Target, a GYD domain-containing protein: MKFITLAKVRPGAWSRLTSELPAACYEGMKWAYVTYGQYDVAFEWEAKDLETANKVMKHMAGSDLLASETLVVASTLKEFGQV

Starting binder, an antibody Fv: VH: QVQLVQSGAEVKKPGSSVKVSCKASGGNIITLRISWVRQAPGQGLEWMGWIVSLLDTENYAQKFQGRVIITADESSNTAYMELNSLKSEDTAVYYCAKVKPGTFVNGRNQRKNGFDIWGQGTMVTVSS VL: DIVLTQTPLSLPVSLGDQASISCRSSQSLLDEDGNNVLHWYLQKPGQSPKLLIYKASNRESGVPDRFSGSGSGTDFTLKISRVEAEDLGVYFCSQTLSDSSITFGAGTKLELK

Co-folded model of the target and the binder:
């Protein structure tokens, strides 16, 4: 199963985030992005099931991230024009 | 920094089992990829398997499939390797090691890496 | 399984010599990100292995700059520019291209003449 987590970074934590993101990274974490808008960062990650995903999200909640929202990916667009 | 401390040496009879422990400090065992590697006397290194406990995933080398069980316990911050149906050929030093964390390059986590921290090793002797 | 062949198996040296160790892989170790997932370890007598070089050419933290790794695809080399007494021991290459089949070379013993 694939997930996207959107989060705000705690004020003053940006220098720690760039150096400490690997410590918060798990084997399932595929992509990480800095974003503009309501959220500061986006993570793409994988877990085998929802029970495992819940464990990962609880572990993320102990980080320098504020106000997180986690999305379950329903499908992946494969090719342009094949909707 | 993560440190890995293993249980003491063991002497076992053929047909029995051994369970070696690997306690982590300076990090949380469930977030690490922990590999087990053995070395018979005067021989090279042989990979046995790994676990990532947080993801509930493990993998075993084909040679050990069905004889080895790798587990981890969050409350004790300890990983375990159990090898069953011991033979004299299983006499070796058994190491636990953690995989070096991935790095993000252009947003992608590049996770394939070497073993950056090793336990001190556990001698397991199988003799009749 | 990917076979790693180290040469030489024994490398007698004098202190201050340059040393060169080869590791050849039965197939390319280049991954989808362009990394060569080949690593070098030193095992001193009575000790566990220690990581020296990861991903062919990157020195691990605390490893002296007299150690260097090079190579790509199937052919890899570890060089020591000036051998010191603390460098003596057995050197292993290892590959982690697949997470289901991790293999090691047979080792190269660096020893005094």
């Amino acid at each position: 199963m694939k997930f996207i987590t959107l989060a705000k970074v705690r004020p003053g934590a940006w220098s720690r985030l760039t150096s400490e993101l690997p410590a918060a990274c798990y084997e399932g974490m595929k992509w990480a992005y800095v974003t503009y808008g309501q959220y500061d960062v986006a993570f793409e990650w994988e877990a085998k099931d929802l029970e495992t995903a819940n464990k990962v999200m609880k572990h993320m909640a102990g980080s320098d991230l504020l106000a997180s929202e986690t999305l379950v990916v329903a499908s992946t667009l494969k090719e342009f024009g094949q909707v | 920094q993560v440190q890995l401390v293993q249980s003491g040496a063991e002497v076992k009879k053929p047909g029995s089992s051994v369970k070696v422990s690997c306690k982590a400090s300076g990090g949380n065992i469930i977030t690490l990829r922990i590999s087990w590697v053995r070395q018979a006397p005067g021989q090279g290194l042989e990979w046995m398997g790994w676990i990532v406990s947080l993801l509930d995933t493990e993998n075993y080398a084909q040679k050990f499939q069905g004889r080895v069980i790798i587990t981890a316990d969050e409350s004790s911050n300890t990983a375990y390797m159990e090898l069953n149906s011991l033979k004299s050929e299983d006499t070796a030093v058994y190491y636990c090691a953690k995989v070096k964390p991935g790095t993000f390059v252009n947003g992608r986590n590049q996770r394939k890496n070497g073993f950056d921290i090793w336990g001190q090793g556990t001698m397991v002797t199988v003799s009749s | 399984d990917i076979v790693l062949t180290q040469t030489p198996l024994s490398l007698p040296v004098s202190l201050g010599d340059q040393a060169s160790i080869s590791c050849r892989s039965s197939q390319s170790l280049l991954d989808e990100d362009g990394n060569n997932v080949l690593h070098w370890y030193l095992q001193k007598p009575g000790q566990s292995p220690k990581l020296l070089i990861y991903k062919a050419s990157n020195r691990e933290s605390g490893v002296p700059d007299r150690f260097s790794g090079s190579g790509s695809g199937t052919d890899f080399t570890l060089k020591i520019s000036r051998v010191e007494a603390e460098d003596l021991g057995v050197y292993f290459c290892s590959q982690t291209l697949s997470d289901s089949s991790i293999t090691f070379g047979a080792g190269t013993k660096l020893e005094l003449k």

The site centres on target residues A23 to A32, which run from a helix through M29 into a strand. Nearby lie K48 and a second helix bearing T52, K55, V56 and H59. Every structure and binding effect described here is computed, and none is measured.

H: and L: mark the heavy and light chains, while target residues have no prefix. Numbering is sequential along each chain, not by an antibody scheme. At the start, CDR-H1 and CDR-H2 meet the helices, and CDR-H3 lies along the strand.

## Round 1: H:L55Y

Would the binder bind better or worse after H:L55Y? Better, by prediction. This CDR-H2 leucine touches only E27. Tyrosine keeps that contact, extends to G28 and V56, and hydrogen-bonds to the A24 backbone. A long ring with a polar tip seems to suit this spot, outweighing the loss of H:T31's contact with H59 and some H:R33 packing against E27. The substitution joins the running best.

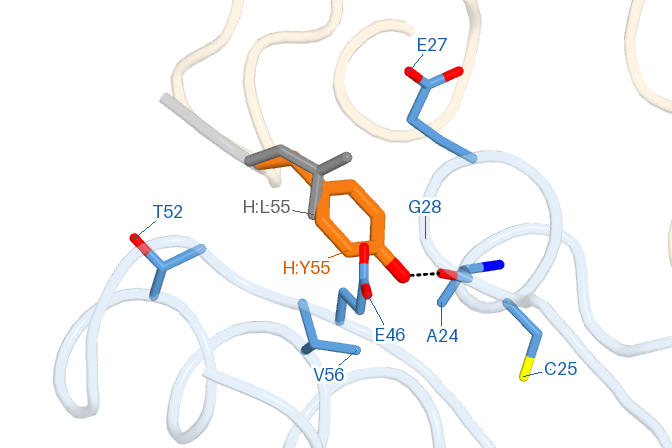
H:L55Y near target A24, E27, G28 and V56, with the old side chain gray, the new one orange and target residues blue. These views use one predicted model apiece and draw its polar contacts as dashes; only those that persist from model to model count as bonds in the text.

## Round 2: H:R33Y

H:R33Y improves on the running best: agree or disagree? Disagree; it is predicted to bind worse. The CDR-H1 arginine forms a salt bridge with E27, whereas tyrosine rests against Y26. That neutral contact apparently cannot replace the charge pair, so arginine stays.

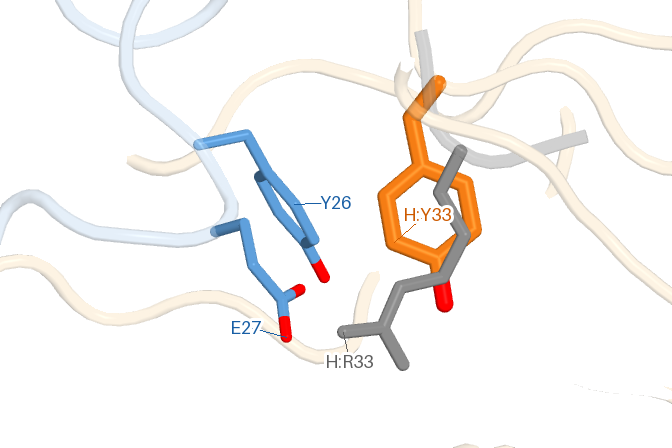
H:R33Y with target Y26 and E27.

## Round 3: H:N109Y

Does H:N109Y retain, exceed or fall short of the running best's binding? It is predicted to exceed it. The CDR-H3 asparagine hydrogen-bonds to the backbone of Y26 and M29. Tyrosine lies against those residues instead, keeping both the packing and the backbone pairing with K30. H:R111 takes over the hydrogen bonds to Y26 and M29, so the loop probably gains buried surface at little polar cost. This substitution is carried forward.

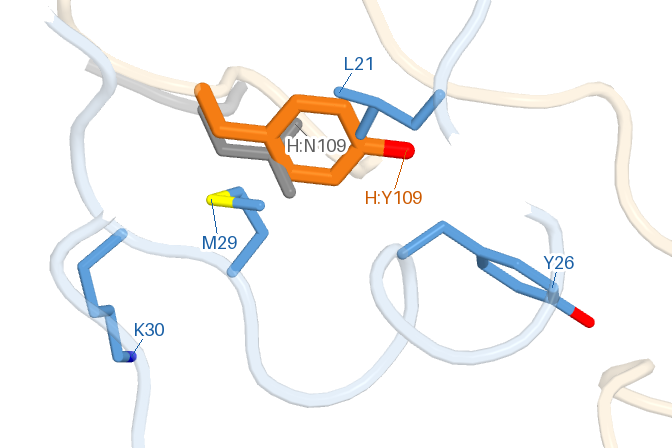
H:N109Y with target Y26, M29 and K30.

## Round 4: H:F104W

What is the expected outcome of H:F104W? Probably diminished binding. The CDR-H3 phenylalanine sits among hydrophobic L21, M29 and A32. Tryptophan reaches Y26, F43 and the L17 backbone but leaves L21, and H:Y55 loses its bond to A24. The larger ring may shift the binder's fit. Phenylalanine stays.

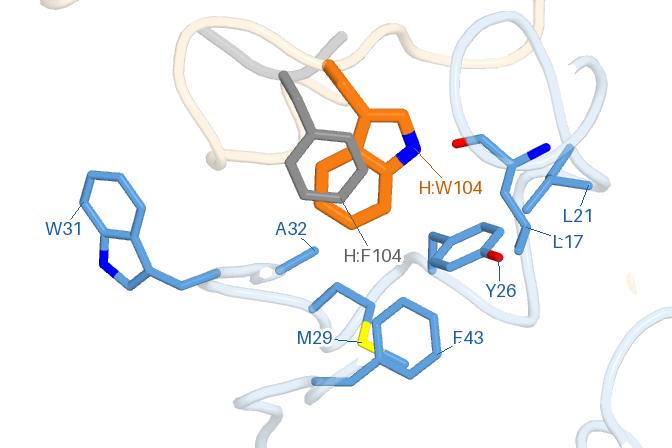
H:F104W with target L17, L21, Y26, M29, A32 and F43.

## Round 5: H:V99A

Is H:V99A a gain or a loss for binding? A loss, in the model. Neither side chain at this CDR-H3 position keeps hold of the target, so direct contacts do not explain it. Elsewhere, H:T31 and H:L54 leave A24, and framework residue H:E74 loses a hydrogen bond to H59. Valine, which is kept, may support the loops from within.

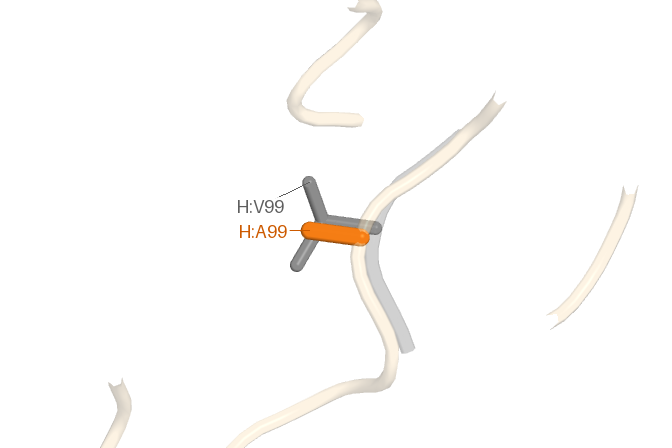
H:V99A, with no target residue near enough to draw.

## Round 6: H:Y55L

Which binds more strongly, H:Y55L or the running best? The running best, by a wide predicted margin. Here tyrosine bonds to the backbone of A24, C25 and G28 and touches E27, G28, T52 and V56. Restoring leucine leaves only the E27 contact, which supports the idea that reach and a hydroxyl matter. Tyrosine stays.

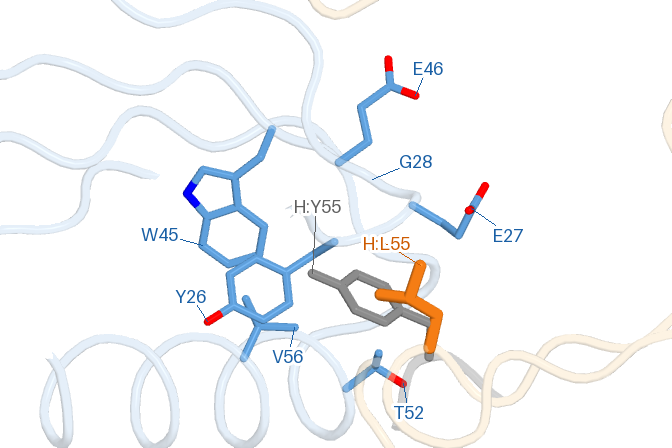
H:Y55L with target E27, G28, T52 and V56.

## Round 7: H:R111I

After H:R111I, would the binder hold the target more tightly or less? Less tightly, the prediction suggests. This CDR-H3 arginine hydrogen-bonds to the backbone of Y26, E27 and M29, despite lying near positively charged K30. Isoleucine removes the like-charge pairing but merely leans on E27. The hydrogen bonds seem worth more than any repulsion costs, and arginine is retained.

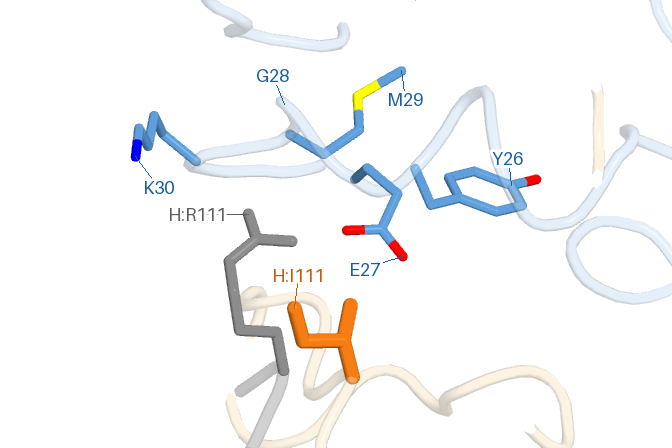
H:R111I with target Y26, E27, M29 and K30.

## Round 8: H:L54V

Would you agree that the H:L54V variant binds better than the running best? No, it is computed to bind worse. The CDR-H2 leucine spans both helices, touching A24, K55, V56 and H59. Valine keeps only K55 and V56. It is likely too short to bridge the gap, so leucine stays.

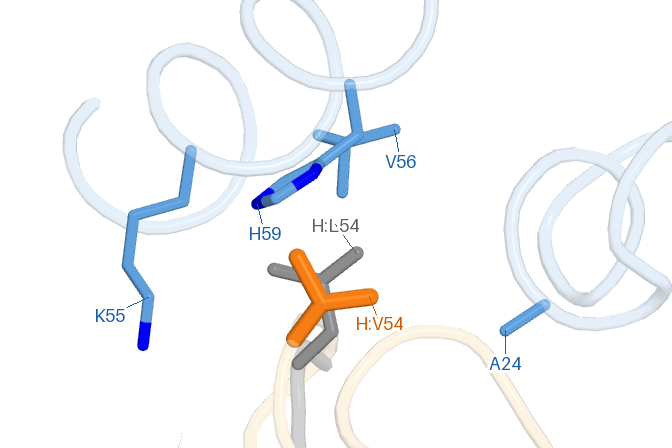
H:L54V with target A24, K55, V56 and H59.

## Round 9: H:N106P

Does H:N106P match, surpass or fall short of the running best? Its predicted binding falls far short. Both residues only graze W31, so their own contacts say little. Proline restricts the backbone and has no amide hydrogen, which could disturb CDR-H3 just before it pairs with the target strand. Asparagine stays.

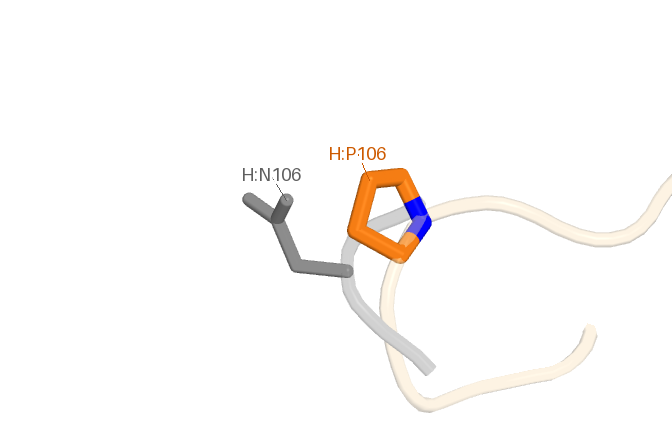
H:N106P, with no target residue in drawing range.

## Round 10: H:F104M

What should we expect from H:F104M? Probably weaker binding. Methionine keeps A32 and finds Y26, but gives up phenylalanine's contacts with L21 and M29. With tryptophan also ranking lower, this hollow seems to prefer a compact, rigid ring to a bulkier or more flexible group. Phenylalanine remains.

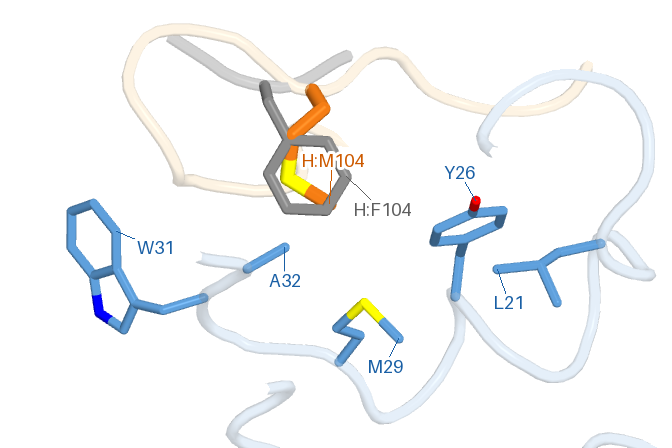
H:F104M with target L21, Y26, M29 and A32.

## Round 11: H:Y109L

Would you call H:Y109L a gain or a loss? Seemingly a loss, as modelled. Leucine preserves the backbone pairing with K30 and the M29 contact, but no longer lies against Y26 or K30. Since tyrosine also outranks asparagine, its broad ring is probably what counts. It stays.

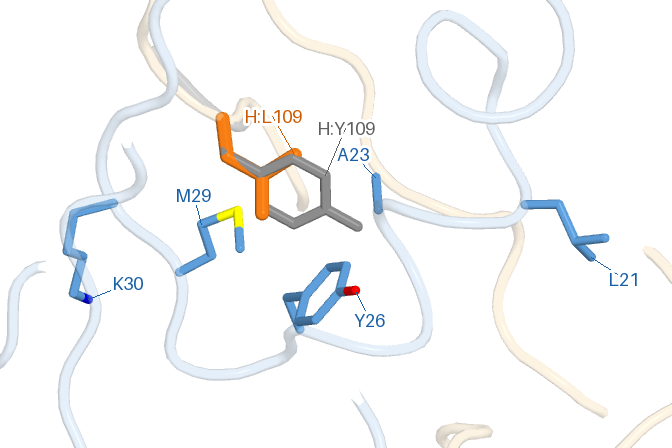
H:Y109L with target Y26, M29 and K30.

## Round 12: H:R111E

How does H:R111E rank against the running best? The running best is predicted to bind far more strongly. Glutamate might seem a partner for K30, but it ends up near negatively charged E27 and cannot donate arginine's hydrogen bonds to the backbone. Added repulsion may explain why the drop is larger than with isoleucine. Arginine stays.

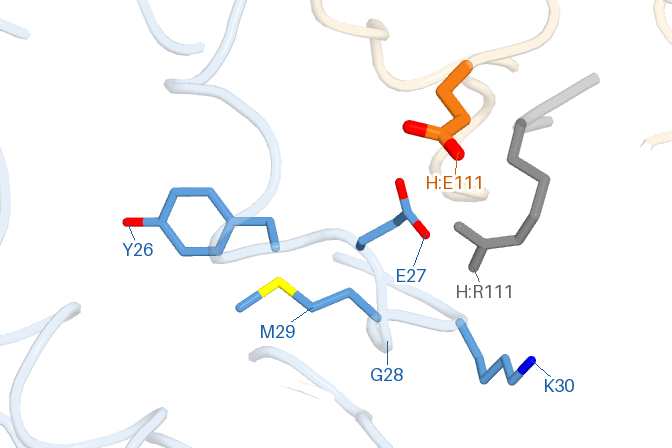
H:R111E with target Y26, E27, M29 and K30.

## Round 13: H:V52K

Is binding stronger or weaker after H:V52K? Much weaker, by prediction. Valine and lysine at this CDR-H2 position both touch E27, but lysine forms no salt bridge, and H:Y109 loses its packing against K30. These small changes hardly explain the drop. A long, charged side chain may be hard to accommodate here, and valine is kept.

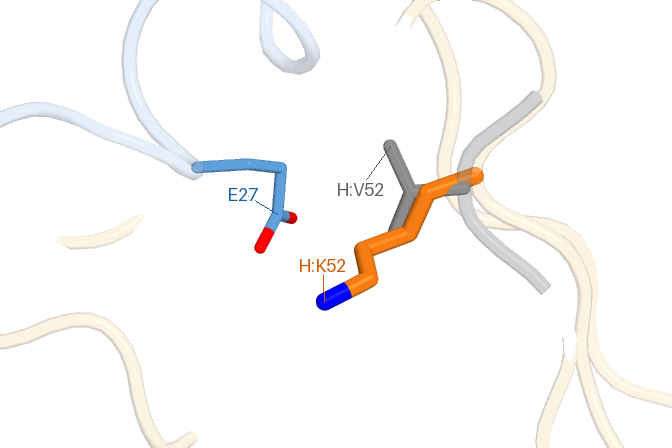
H:V52K with target E27.

## Round 14: H:Y55I

H:Y55I outdoes the running best: true or false? False; its modelled binding is weaker. Isoleucine touches A24, E27 and T52, but loses G28, V56 and tyrosine's backbone hydrogen bonds. As with leucine, hydrophobic contact alone seems insufficient. Tyrosine remains.

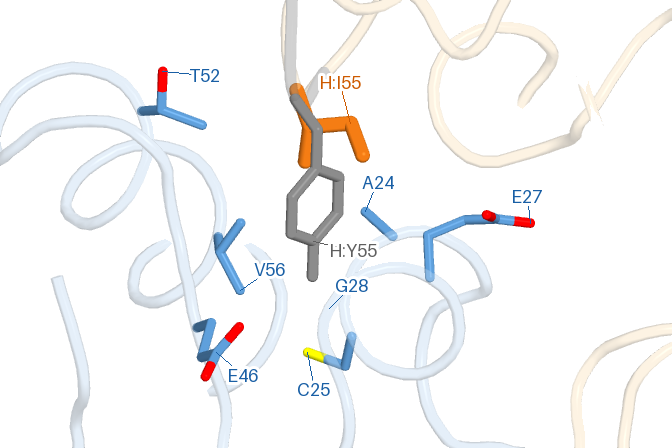
H:Y55I with target A24, C25, E27, G28, T52 and V56.

## Round 15: H:G107E

Does H:G107E retain, exceed or fall short of the running best's binding? It is expected to fall short. The CDR-H3 glycine pairs backbone to backbone with A32. Glutamate loses that bond and only brushes K30, while H:F104 leaves M29. Glycine's small size and flexibility probably let the loop meet the strand, and it stays.

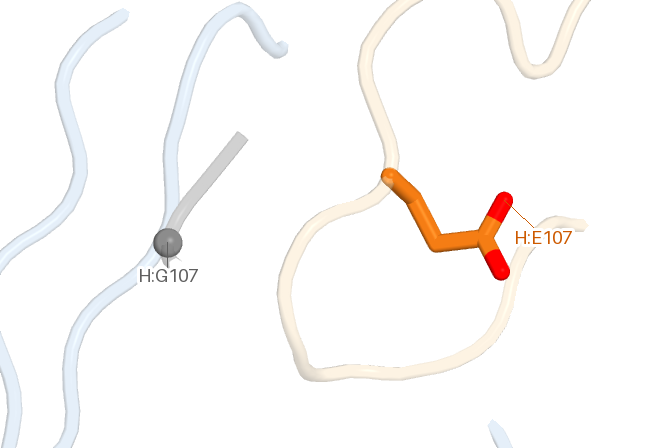
H:G107E, with the old binder overlaid on the new pose and no target residue near enough to draw.

## Round 16: H:S53E

What is the expected effect of H:S53E? Probably improved binding. The CDR-H2 serine has no lasting target contact, and glutamate makes only a glancing one with K55. H:E74 also settles against H59. Attraction to the positive K55 is plausible, but no salt bridge appears and the contacts leave the reason uncertain. The substitution is kept.

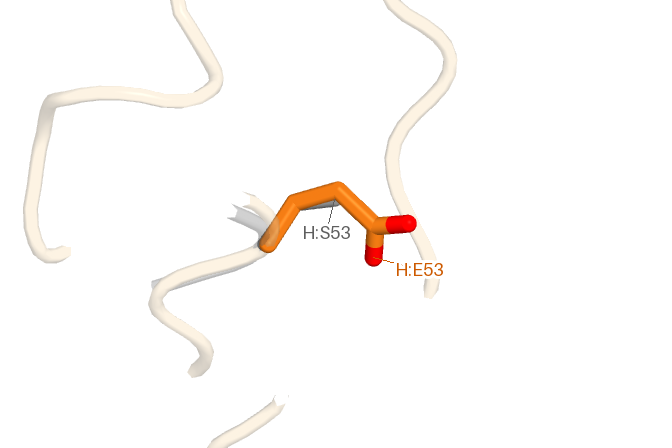
H:S53E, with no target residue close enough to show.

## What the target wants

The best design overall combines H:S53E, H:L55Y and H:N109Y. It is predicted to bind far better than the start, with moderate confidence in the modelled interface.

Its sequence: VH: QVQLVQSGAEVKKPGSSVKVSCKASGGNIITLRISWVRQAPGQGLEWMGWIVELYDTENYAQKFQGRVIITADESSNTAYMELNSLKSEDTAVYYCAKVKPGTFVNGRYQRKNGFDIWGQGTMVTVSS VL: DIVLTQTPLSLPVSLGDQASISCRSSQSLLDEDGNNVLHWYLQKPGQSPKLLIYKASNRESGVPDRFSGSGSGTDFTLKISRVEAEDLGVYFCSQTLSDSSITFGAGTKLELK

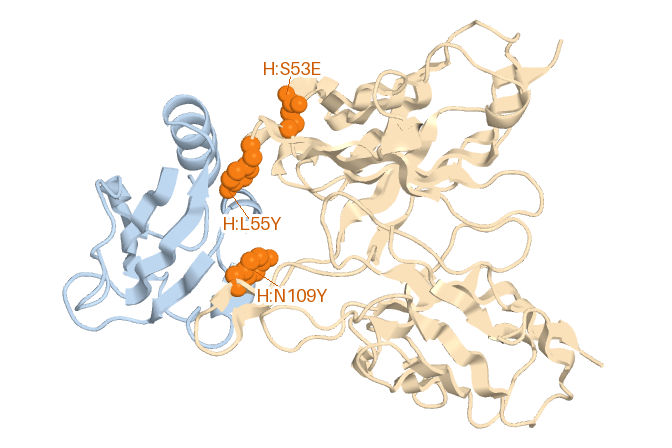
The final complex, with the target pale blue, the binder pale orange and side chains that differ from the start as orange spheres.

On the helices, the predictions favor tyrosine at H:55, combining packing with hydrogen bonds to the target backbone, and leucine at H:54 to span A24 and the K55 to H59 face. Beside E27, they favor arginine at H:33 for the salt bridge and a small hydrophobic residue at H:52. Glutamate at H:53 is also favored, for less certain reasons. H:D56 pairs with K48 and H:R108 rests on W31, though neither is varied.

In CDR-H3, they favor phenylalanine at H:104 among L21, M29 and A32, glycine at H:107 for backbone pairing, tyrosine at H:109 across Y26, M29 and K30, and arginine at H:111 as a hydrogen-bond donor to the backbone.

The largest predicted penalties come from leucine at H:55, lysine at H:52, proline at H:106 and glutamate at H:111. The predictions also argue against enlarging H:F104 or trimming H:L54 or H:V99, the last a reminder that a residue can matter without touching the target.